A largely nonpolar surface poses a particular chemical problem: a binder must cover it with side chains of matching shape, without stranding polar groups away from water. The site studied here, on a polyketide cyclase from Bacteroidales, was such a surface, formed from helices, strands and loops and bordered by a few polar residues.

The target sequence was: MTSFESKTVRIAHSSERVFELLSDLSNLERFKGALNAPGNEKLKITGYNKDSLSIEVSPIGSITFRIIDREPNKTIKFEAENSPLPLNLWIQLVSTGENETASRITVKAELNPFIKPMVSKPLQEGVDKMADMLVILPYE

The starting design, a three-helix minibinder of 66 residues, was: MTFEEFLRENRADYERLTPDQLDFVRELYERFRAFRREYGSNFLIMLAHVIELNAAANKYQRLLQQ

Predicted complex (target, then binder):
Amino acid sequence: MTSFESKTVRIAHSSERVFELLSDLSNLERFKGALNAPGNEKLKITGYNKDSLSIEVSPIGSITFRIIDREPNKTIKFEAENSPLPLNLWIQLVSTGENETASRITVKAELNPFIKPMVSKPLQEGVDKMADMLVILPYE
Amino acid sequence: MTFEEFLRENRADYERLTPDQLDFVRELYERFRAFRREYGSNFLIMLAHVIELNAAANKYQRLLQQ
């Protein structure tokens, strides 16, 4: 099991507001533009509801991520549904003030040891960038 | 990175591979190249490519164990 932990980011909102936005994926209508920023034309959001997000990545195919555990105001756990690569993602929240939250993203995957050195640095950099995205989301 | 460099970096001996093993190594290489083209892109795009690359690596590993 290979683990990637992002840098810690500071979000200028309470952990309750951060959790409210991120723990219900129907809220993607409010922030899908951050996921589909210019330059991400190969990724299409094909469906979402409270518990799941489905995307299509050309030319690879479809992936669904499902929230499988919610710890109110503290943790949101995702699983890649029916993925041939067992993979989980956590968004972790710690209240650091009335309107401040520290957050980190952790990804764990059962990477084949043969490819692990080839993908580790790009994935680490990617998870850090995904954590940066959390800072700019519309928590209001 | 060329295919030959890929083999050397991953300690594969090209001359000792069967035709079937070579086919899987070529698939693995193509998946790796596709992943490299997405370096620095959206994390979810990179994850999709890693899922495919990992599947190719698993197929190759199973073939070597037969």

All structures and binding outcomes were computed, and none was measured in the laboratory. In the starting model, the binder's third helix lay across the site, from target M130 to target N112, while its first two helices covered the neighborhood of target F114 and M118. A script chose the edits, and each mutant was built on and compared with the working design, the best obtained up to that point. Residues belong to the binder unless marked as the target's.

## Position 51

The I51L mutant's affinity was estimated to be lower than that of the working design, and the edit was dropped. In the third helix, leucine kept the isoleucine's contacts with target P84 and L85 and also reached target L87. However, L44 lost target L43 and A48 lost target I60, suggesting that moving the side chain's branch point disturbed the fit further along the helix.

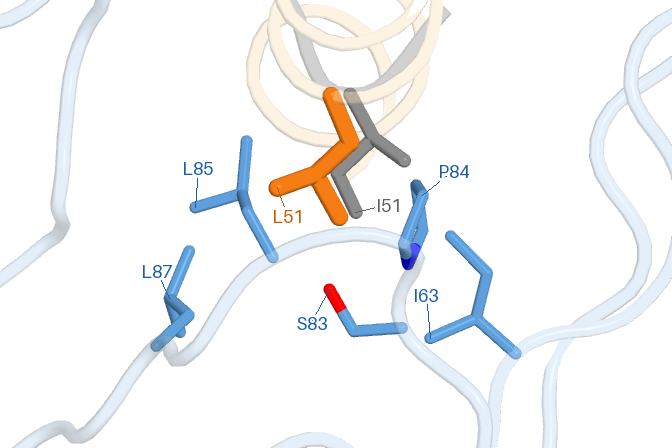
I51L beside target P84, L85 and L87, with the old side chain in gray, the new one in orange and target residues in blue. Dashes in these pictures mark polar contacts in a single prediction; the text counts only contacts that most of the models share.

## Positions 42 and 45

N42H/I45K was predicted to be a weaker binder and was set aside. In the loop before the third helix, histidine lay against target L43 but lacked the asparagine's hydrogen bond to the backbone of target L35. K45 formed a salt bridge with target E41 while giving up target V57, and the salt bridge from E38 to target K42 disappeared. The new ion pair apparently did not repay these losses.

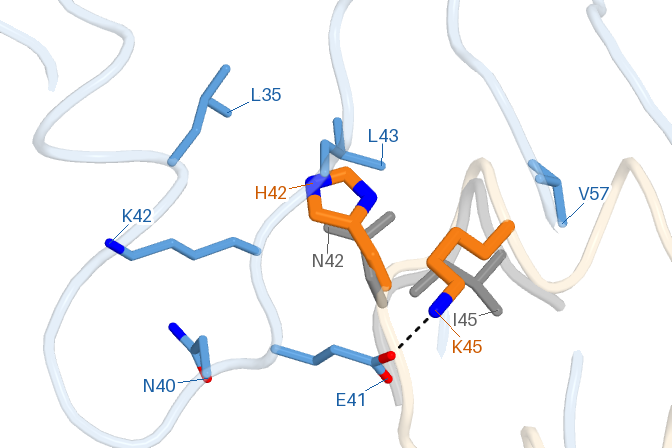
N42H/I45K with target L35, E41, L43 and V57.

## Positions 47 and 54

In the L47E/N54D mutant, the modelled hold on the target was essentially unchanged, so the working design stood. E47 still lay against target L87. D54 retained the hydrogen bond to the backbone of target N112 and the contact with target I115, but lost target L85. Acids are usually costly in nonpolar surroundings, and the contacts did not explain why these were tolerated.

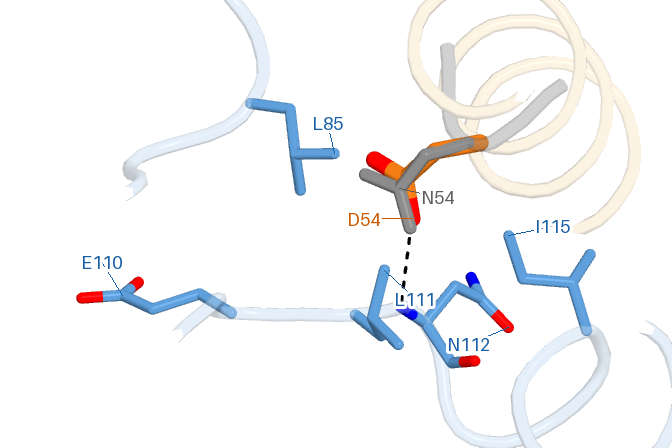
N54D with target L85, N112 and I115.

## Positions 47 and 50

The prediction for L47R/V50E was a large loss, and the mutant was discarded. The model could not place it reliably on the target, so its contacts were unknown. L47 had met target L87, and V50 had met target V119 and L123. Burying charges there was a plausible cause, although the earlier tolerance of E47 showed that charge at position 47 was not always penalized.

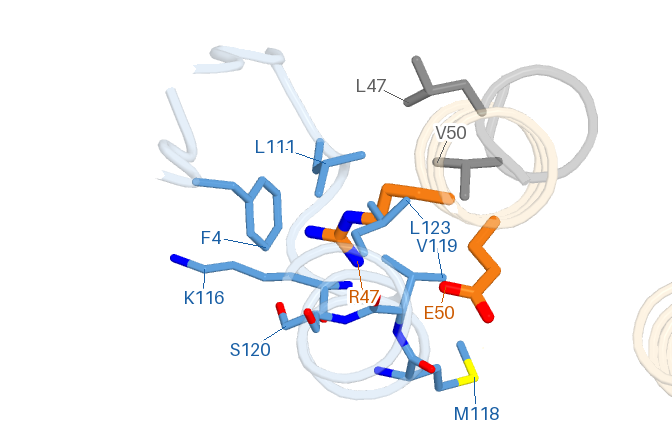
L47R/V50E, laid onto the earlier design's pose, near target M118, V119 and L123.

## Position 61

The Q61N mutant's estimated affinity was close to that of the working design, which was retained. Near the end of the third helix, glutamine had hydrogen-bonded to target N112, whereas the shorter asparagine only grazed it. This peripheral bond therefore seemed to contribute little.

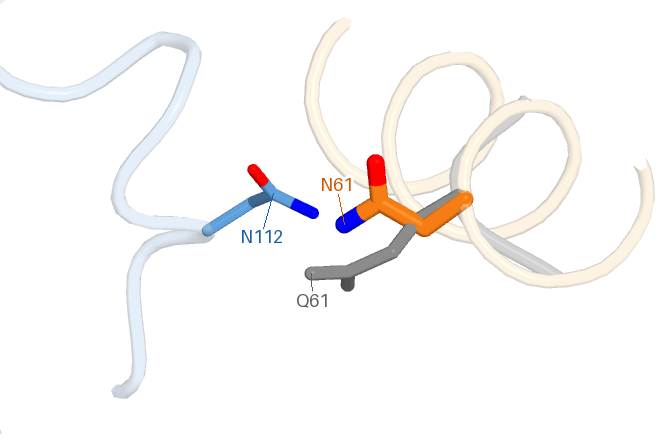
Q61N beside target N112.

## Positions 10 and 53

N10W/L53I was computed to be a comparable binder and was not adopted. In the first helix, tryptophan extended the asparagine's contact with target F114 to target I115 and M118, while I53 met target I115 as leucine had. Covering more nonpolar surface here brought no evident benefit.

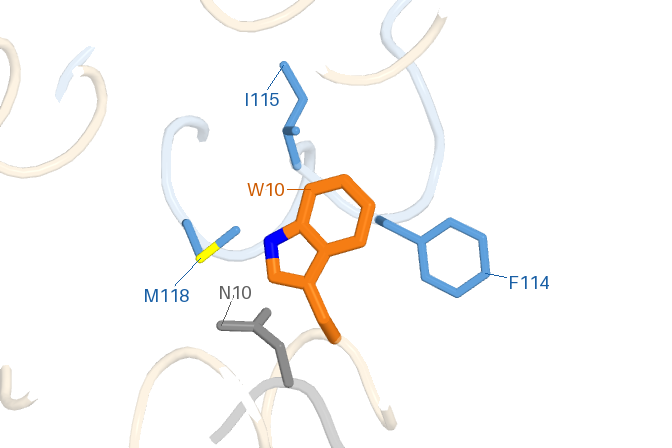
N10W with target F114, I115 and M118.

## Positions 53 and 61

With L53F/Q61Y, the predicted hold stayed about the same, and neither edit was kept. F53 remained on target I115, and Y61 traded the hydrogen bond to target N112 for contact with target F114. Meanwhile, N10 and L28 left target F114, and the first helix gained target P117. This region appeared to accept more than one arrangement.

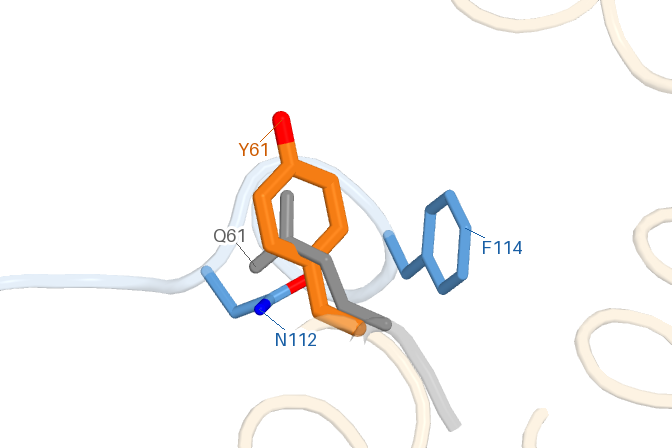
Q61Y with target N112 and F114.

## Position 6

F6A was predicted to give a gain in binding and became the working design. Phenylalanine in the first helix had touched target F114 and M118; alanine kept only the latter. F3 gained target M118, and N10 and D13 reached target P117, while N10 and L28 lost target F114 and F32 lost target M118. The gain may have come from this resettling, since the alanine itself made no new contact.

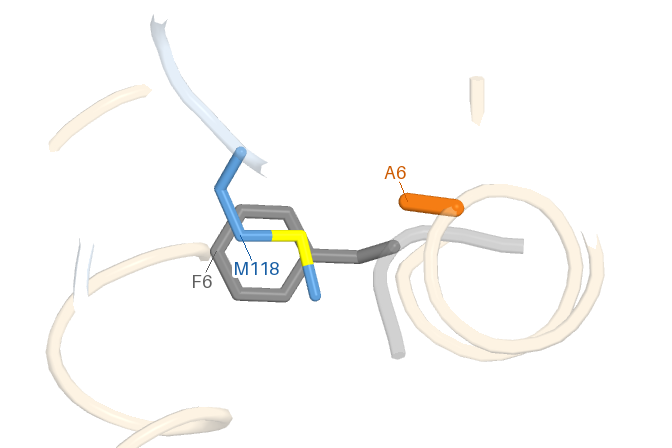
F6A near target M118, with the old binder laid onto the new pose.

## Positions 44 and 48

The affinity of L44F/A48P was estimated to exceed that of the working design, and both edits were carried forward. F44 kept the leucine's contacts with target L43 and F65 and added target I55 and M130. P48 extended the alanine's contact with target V57 to target I60 and I63, and L47 also reached target I63. Both larger side chains plausibly filled nonpolar space, and proline may have been acceptable because it sat near the start of the helix. Their separate contributions were not resolved.

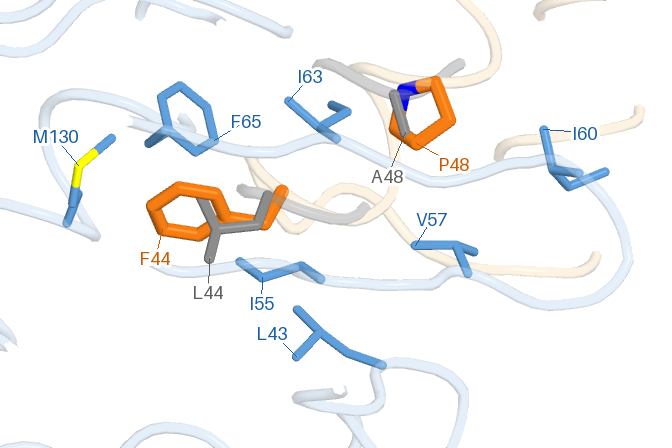
L44F/A48P with target I55, V57, I60, I63, F65 and M130.

## Positions 14 and 29

Y14W/Y29R emerged as a weaker binder in the model and was dropped. In the first helix, Y14 had rested on target F114 and P117 and hydrogen-bonded to the backbone of target F114. Tryptophan bonded to the backbone of target P113 instead, and of those nonpolar contacts kept only target P117. R29, in the second helix, still touched target M118. With L64 also leaving target F114, poorer coverage of that ring was a possible cause.

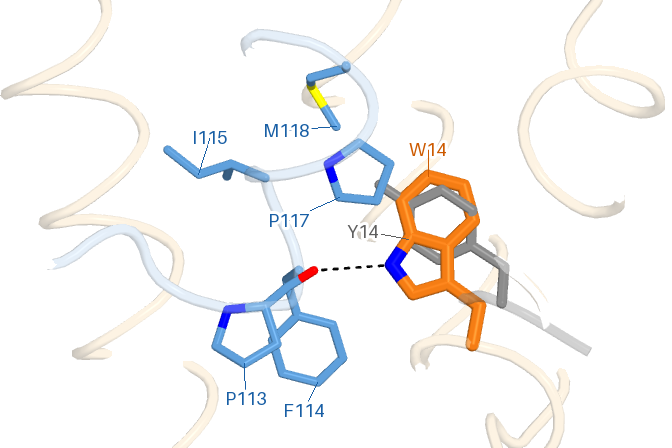
Y14W with target P113, F114 and P117.

## Positions 52 and 53

In the E52V/L53G mutant, the predicted hold was much weaker, and the working design stood. Valine made fuller contact with target I60 than glutamate had, but glycine nearly lost target I115. Since isoleucine and phenylalanine had been tolerated at position 53, the missing side chain and glycine's poor helix propensity were likely explanations, though the valine could not be cleared.

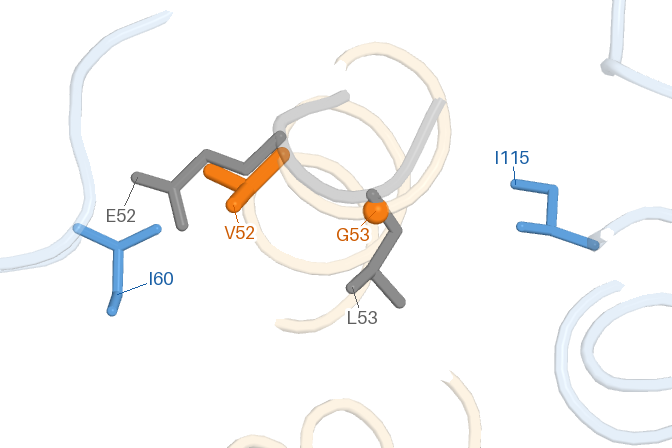
E52V/L53G with target I60 and I115.

## Positions 43 and 58

The computed result for F43I/N58D was a loss of binding, so neither edit was kept. At the start of the third helix, F43 had reached among target V107, L123, G126, V127 and M130, whereas isoleucine retained only target G126 and M130. D58 preserved the hydrogen bond to target N112. The contacts thus pointed to an underfilled pocket at position 43.

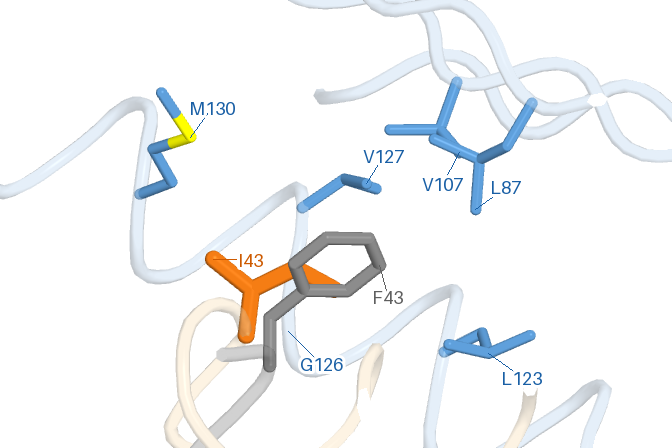
F43I among target V107, L123, G126, V127 and M130.

## Position 50

The V50A mutant's affinity was estimated to be far below that of the working design, and it was rejected. Valine had sat against target V119 and L123; alanine reached neither and only brushed target I115. Removing two methyl groups probably left a cavity in the middle of the interface. This single edit also supported, without proving, a role for V50E in the earlier large predicted loss.

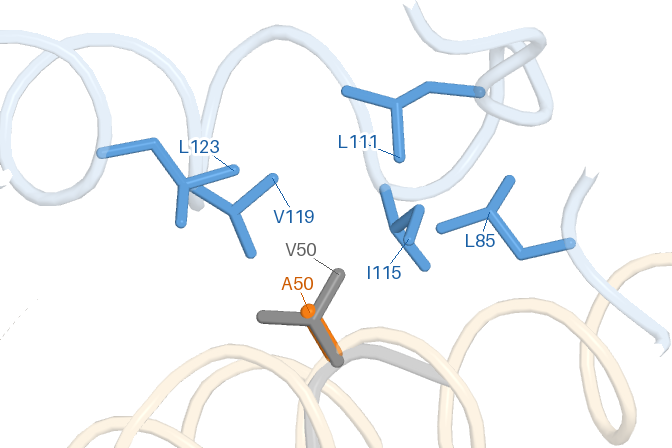
V50A with target I115, V119 and L123.

## Positions 6 and 57

A6F/A57S was predicted to be a stronger binder and became the working design. A6 had by then lost any steady target contact, and the restored phenylalanine met target P117 and M118. S57, in the third helix, added target F114 to the alanine's contact with target N112, while F24 gained target F114 and F32 gained target M118. Neither edit was isolated. Since removing F6 had earlier been favored, its value may have depended on how the surrounding helices sat.

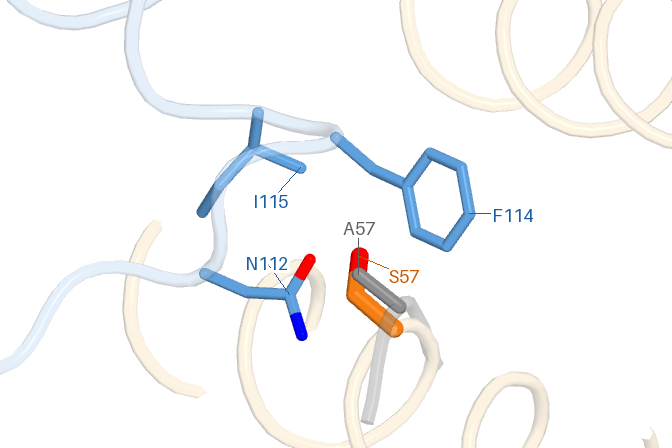
A57S with target N112, F114 and I115.

## Positions 24 and 32

With F24I/F32L, the modelled hold weakened sharply, and the mutant was discarded. Both positions lay in the second helix. I24 lost the phenylalanine's contact with target F114, and L32 kept target M118 but no longer reached target V119 or P122. F6 and N10 also left target P117. The smaller side chains apparently could not replace the broad aromatic faces, even though L28 and F35 took up some of the vacated surface.

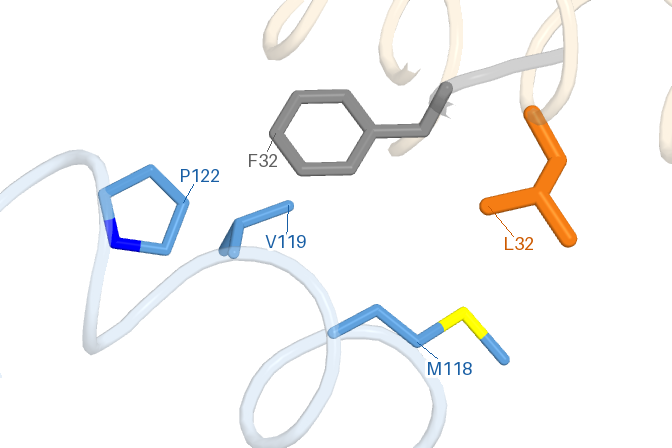
F32L with target M118, V119 and P122.

## Position 45

For I45V, the prediction was no appreciable change, and isoleucine was retained. Valine kept target L43 but lost target N40 and V57, suggesting that the isoleucine's extra reach mattered little.

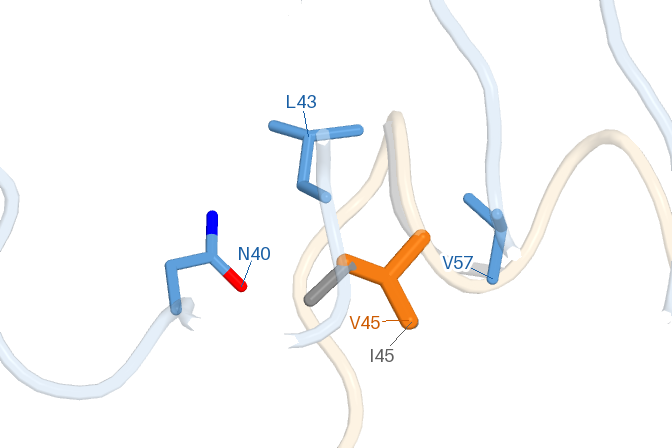
I45V with target N40, L43 and V57.

## Positions 45 and 58

The estimated affinity of I45V/N58D was similar to that of the working design, which again stood. V45 met only target L43, and D58 hydrogen-bonded to target N112 as asparagine had. With I45V neutral alone, N58D appeared neutral too. This strengthened the case against F43I in the earlier pair, although the working design had changed since then.

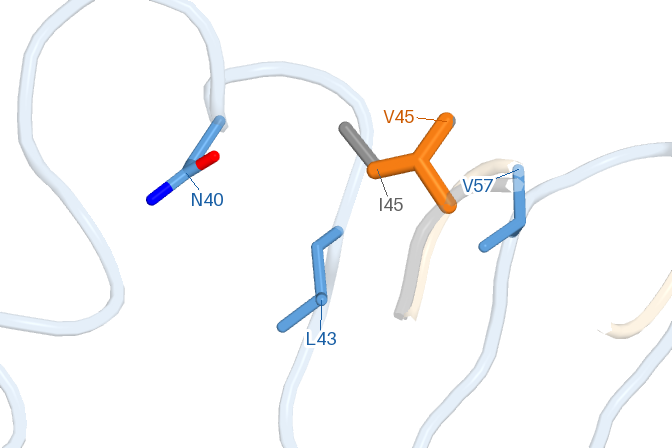
I45V, from the I45V/N58D mutant, near target N40, L43 and V57.

## Positions 46 and 47

M46Q/L47F was computed to be a much weaker binder and was not kept. Methionine had lain against target P122 and L123; glutamine kept the latter and hydrogen-bonded to the backbone of the former. F47 added target A80 and L85 to the leucine's contacts with target I63, F65 and L87, while F6, N10 and D13 lost target P117. Either an amide in nonpolar surroundings or crowding by the ring could have outweighed the added contacts.

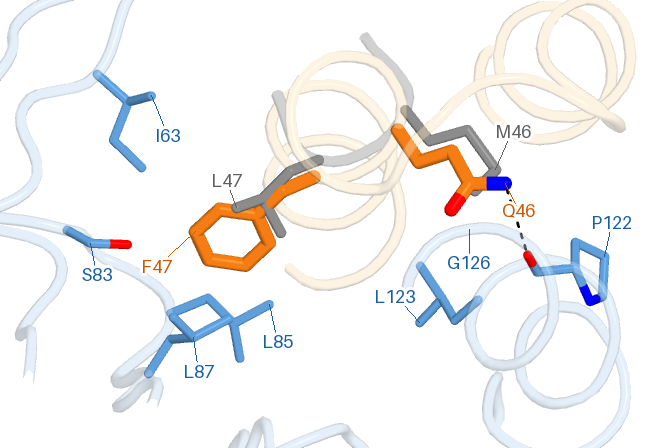
M46Q/L47F with target I63, L85, L87, P122 and L123.

## Positions 25 and 42

In the V25A/N42L mutant, the predicted hold was far weaker, and both edits were dropped. In the second helix, alanine lost the valine's contact with target F114. N42 had only skimmed target L35 and L43, and leucine met target N40 instead. The first helix again left target P117. Lost packing may have contributed, as may the loss of an asparagine suited to capping the third helix, since both mutants lacking N42 fared worse in the model.

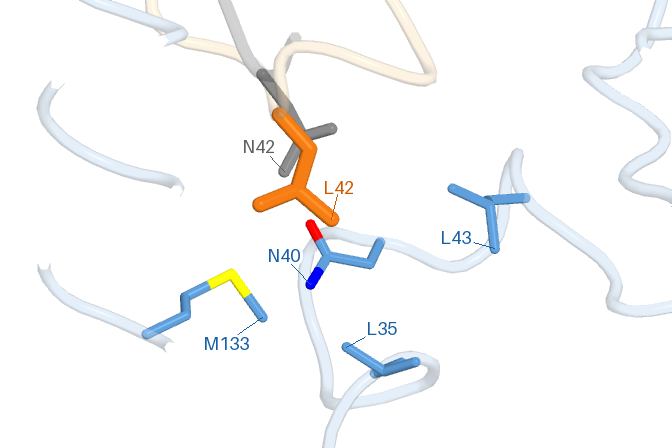
N42L with target L35, N40 and L43.

## The final design and the preferences of the site

The best design overall carried L44F/A48P/A57S, with position 6 returned to phenylalanine. It was predicted to bind far better than the starting design, and its interface was modelled with confidence.

Its sequence was: MTFEEFLRENRADYERLTPDQLDFVRELYERFRAFRREYGSNFFIMLPHVIELNAASNKYQRLLQQ

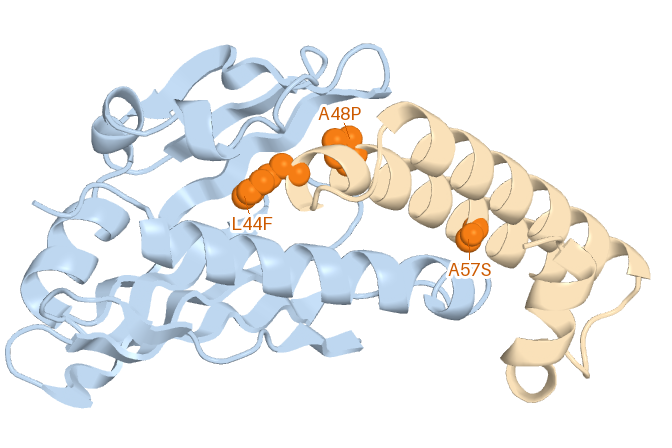
The whole final complex, with the target in pale blue, the binder in pale orange and side chains that differ from the start as orange spheres.

The predictions favored an interface carried by closely fitted nonpolar side chains on the third helix. The clearest single-edit evidence supported valine at position 50, against target V119 and L123, and isoleucine over leucine at position 51, against target P84 and L85. Paired edits supported an aromatic ring at position 43 in the pocket beside target V107, F44 together with P48 over the target's strands and adjoining loop, and a substantial hydrophobic residue at position 53 on target I115. They also favored keeping M46 with L47, and N42 in the preceding loop.

Around target F114 to P122, the predictions favored retaining Y14, F24, V25 and F32 and adding S57 together with F6, although none of these was tested alone in the final setting. Position 45 accepted valine, and the polar positions 54, 58 and 61 near target N112 tolerated substitution. The changes to avoid, on this computed evidence, were shrinking well-fitted nonpolar side chains, placing glycine within the third helix and charging positions 47 and 50 together. Extra contacts or a new salt bridge did not in themselves ensure stronger predicted binding.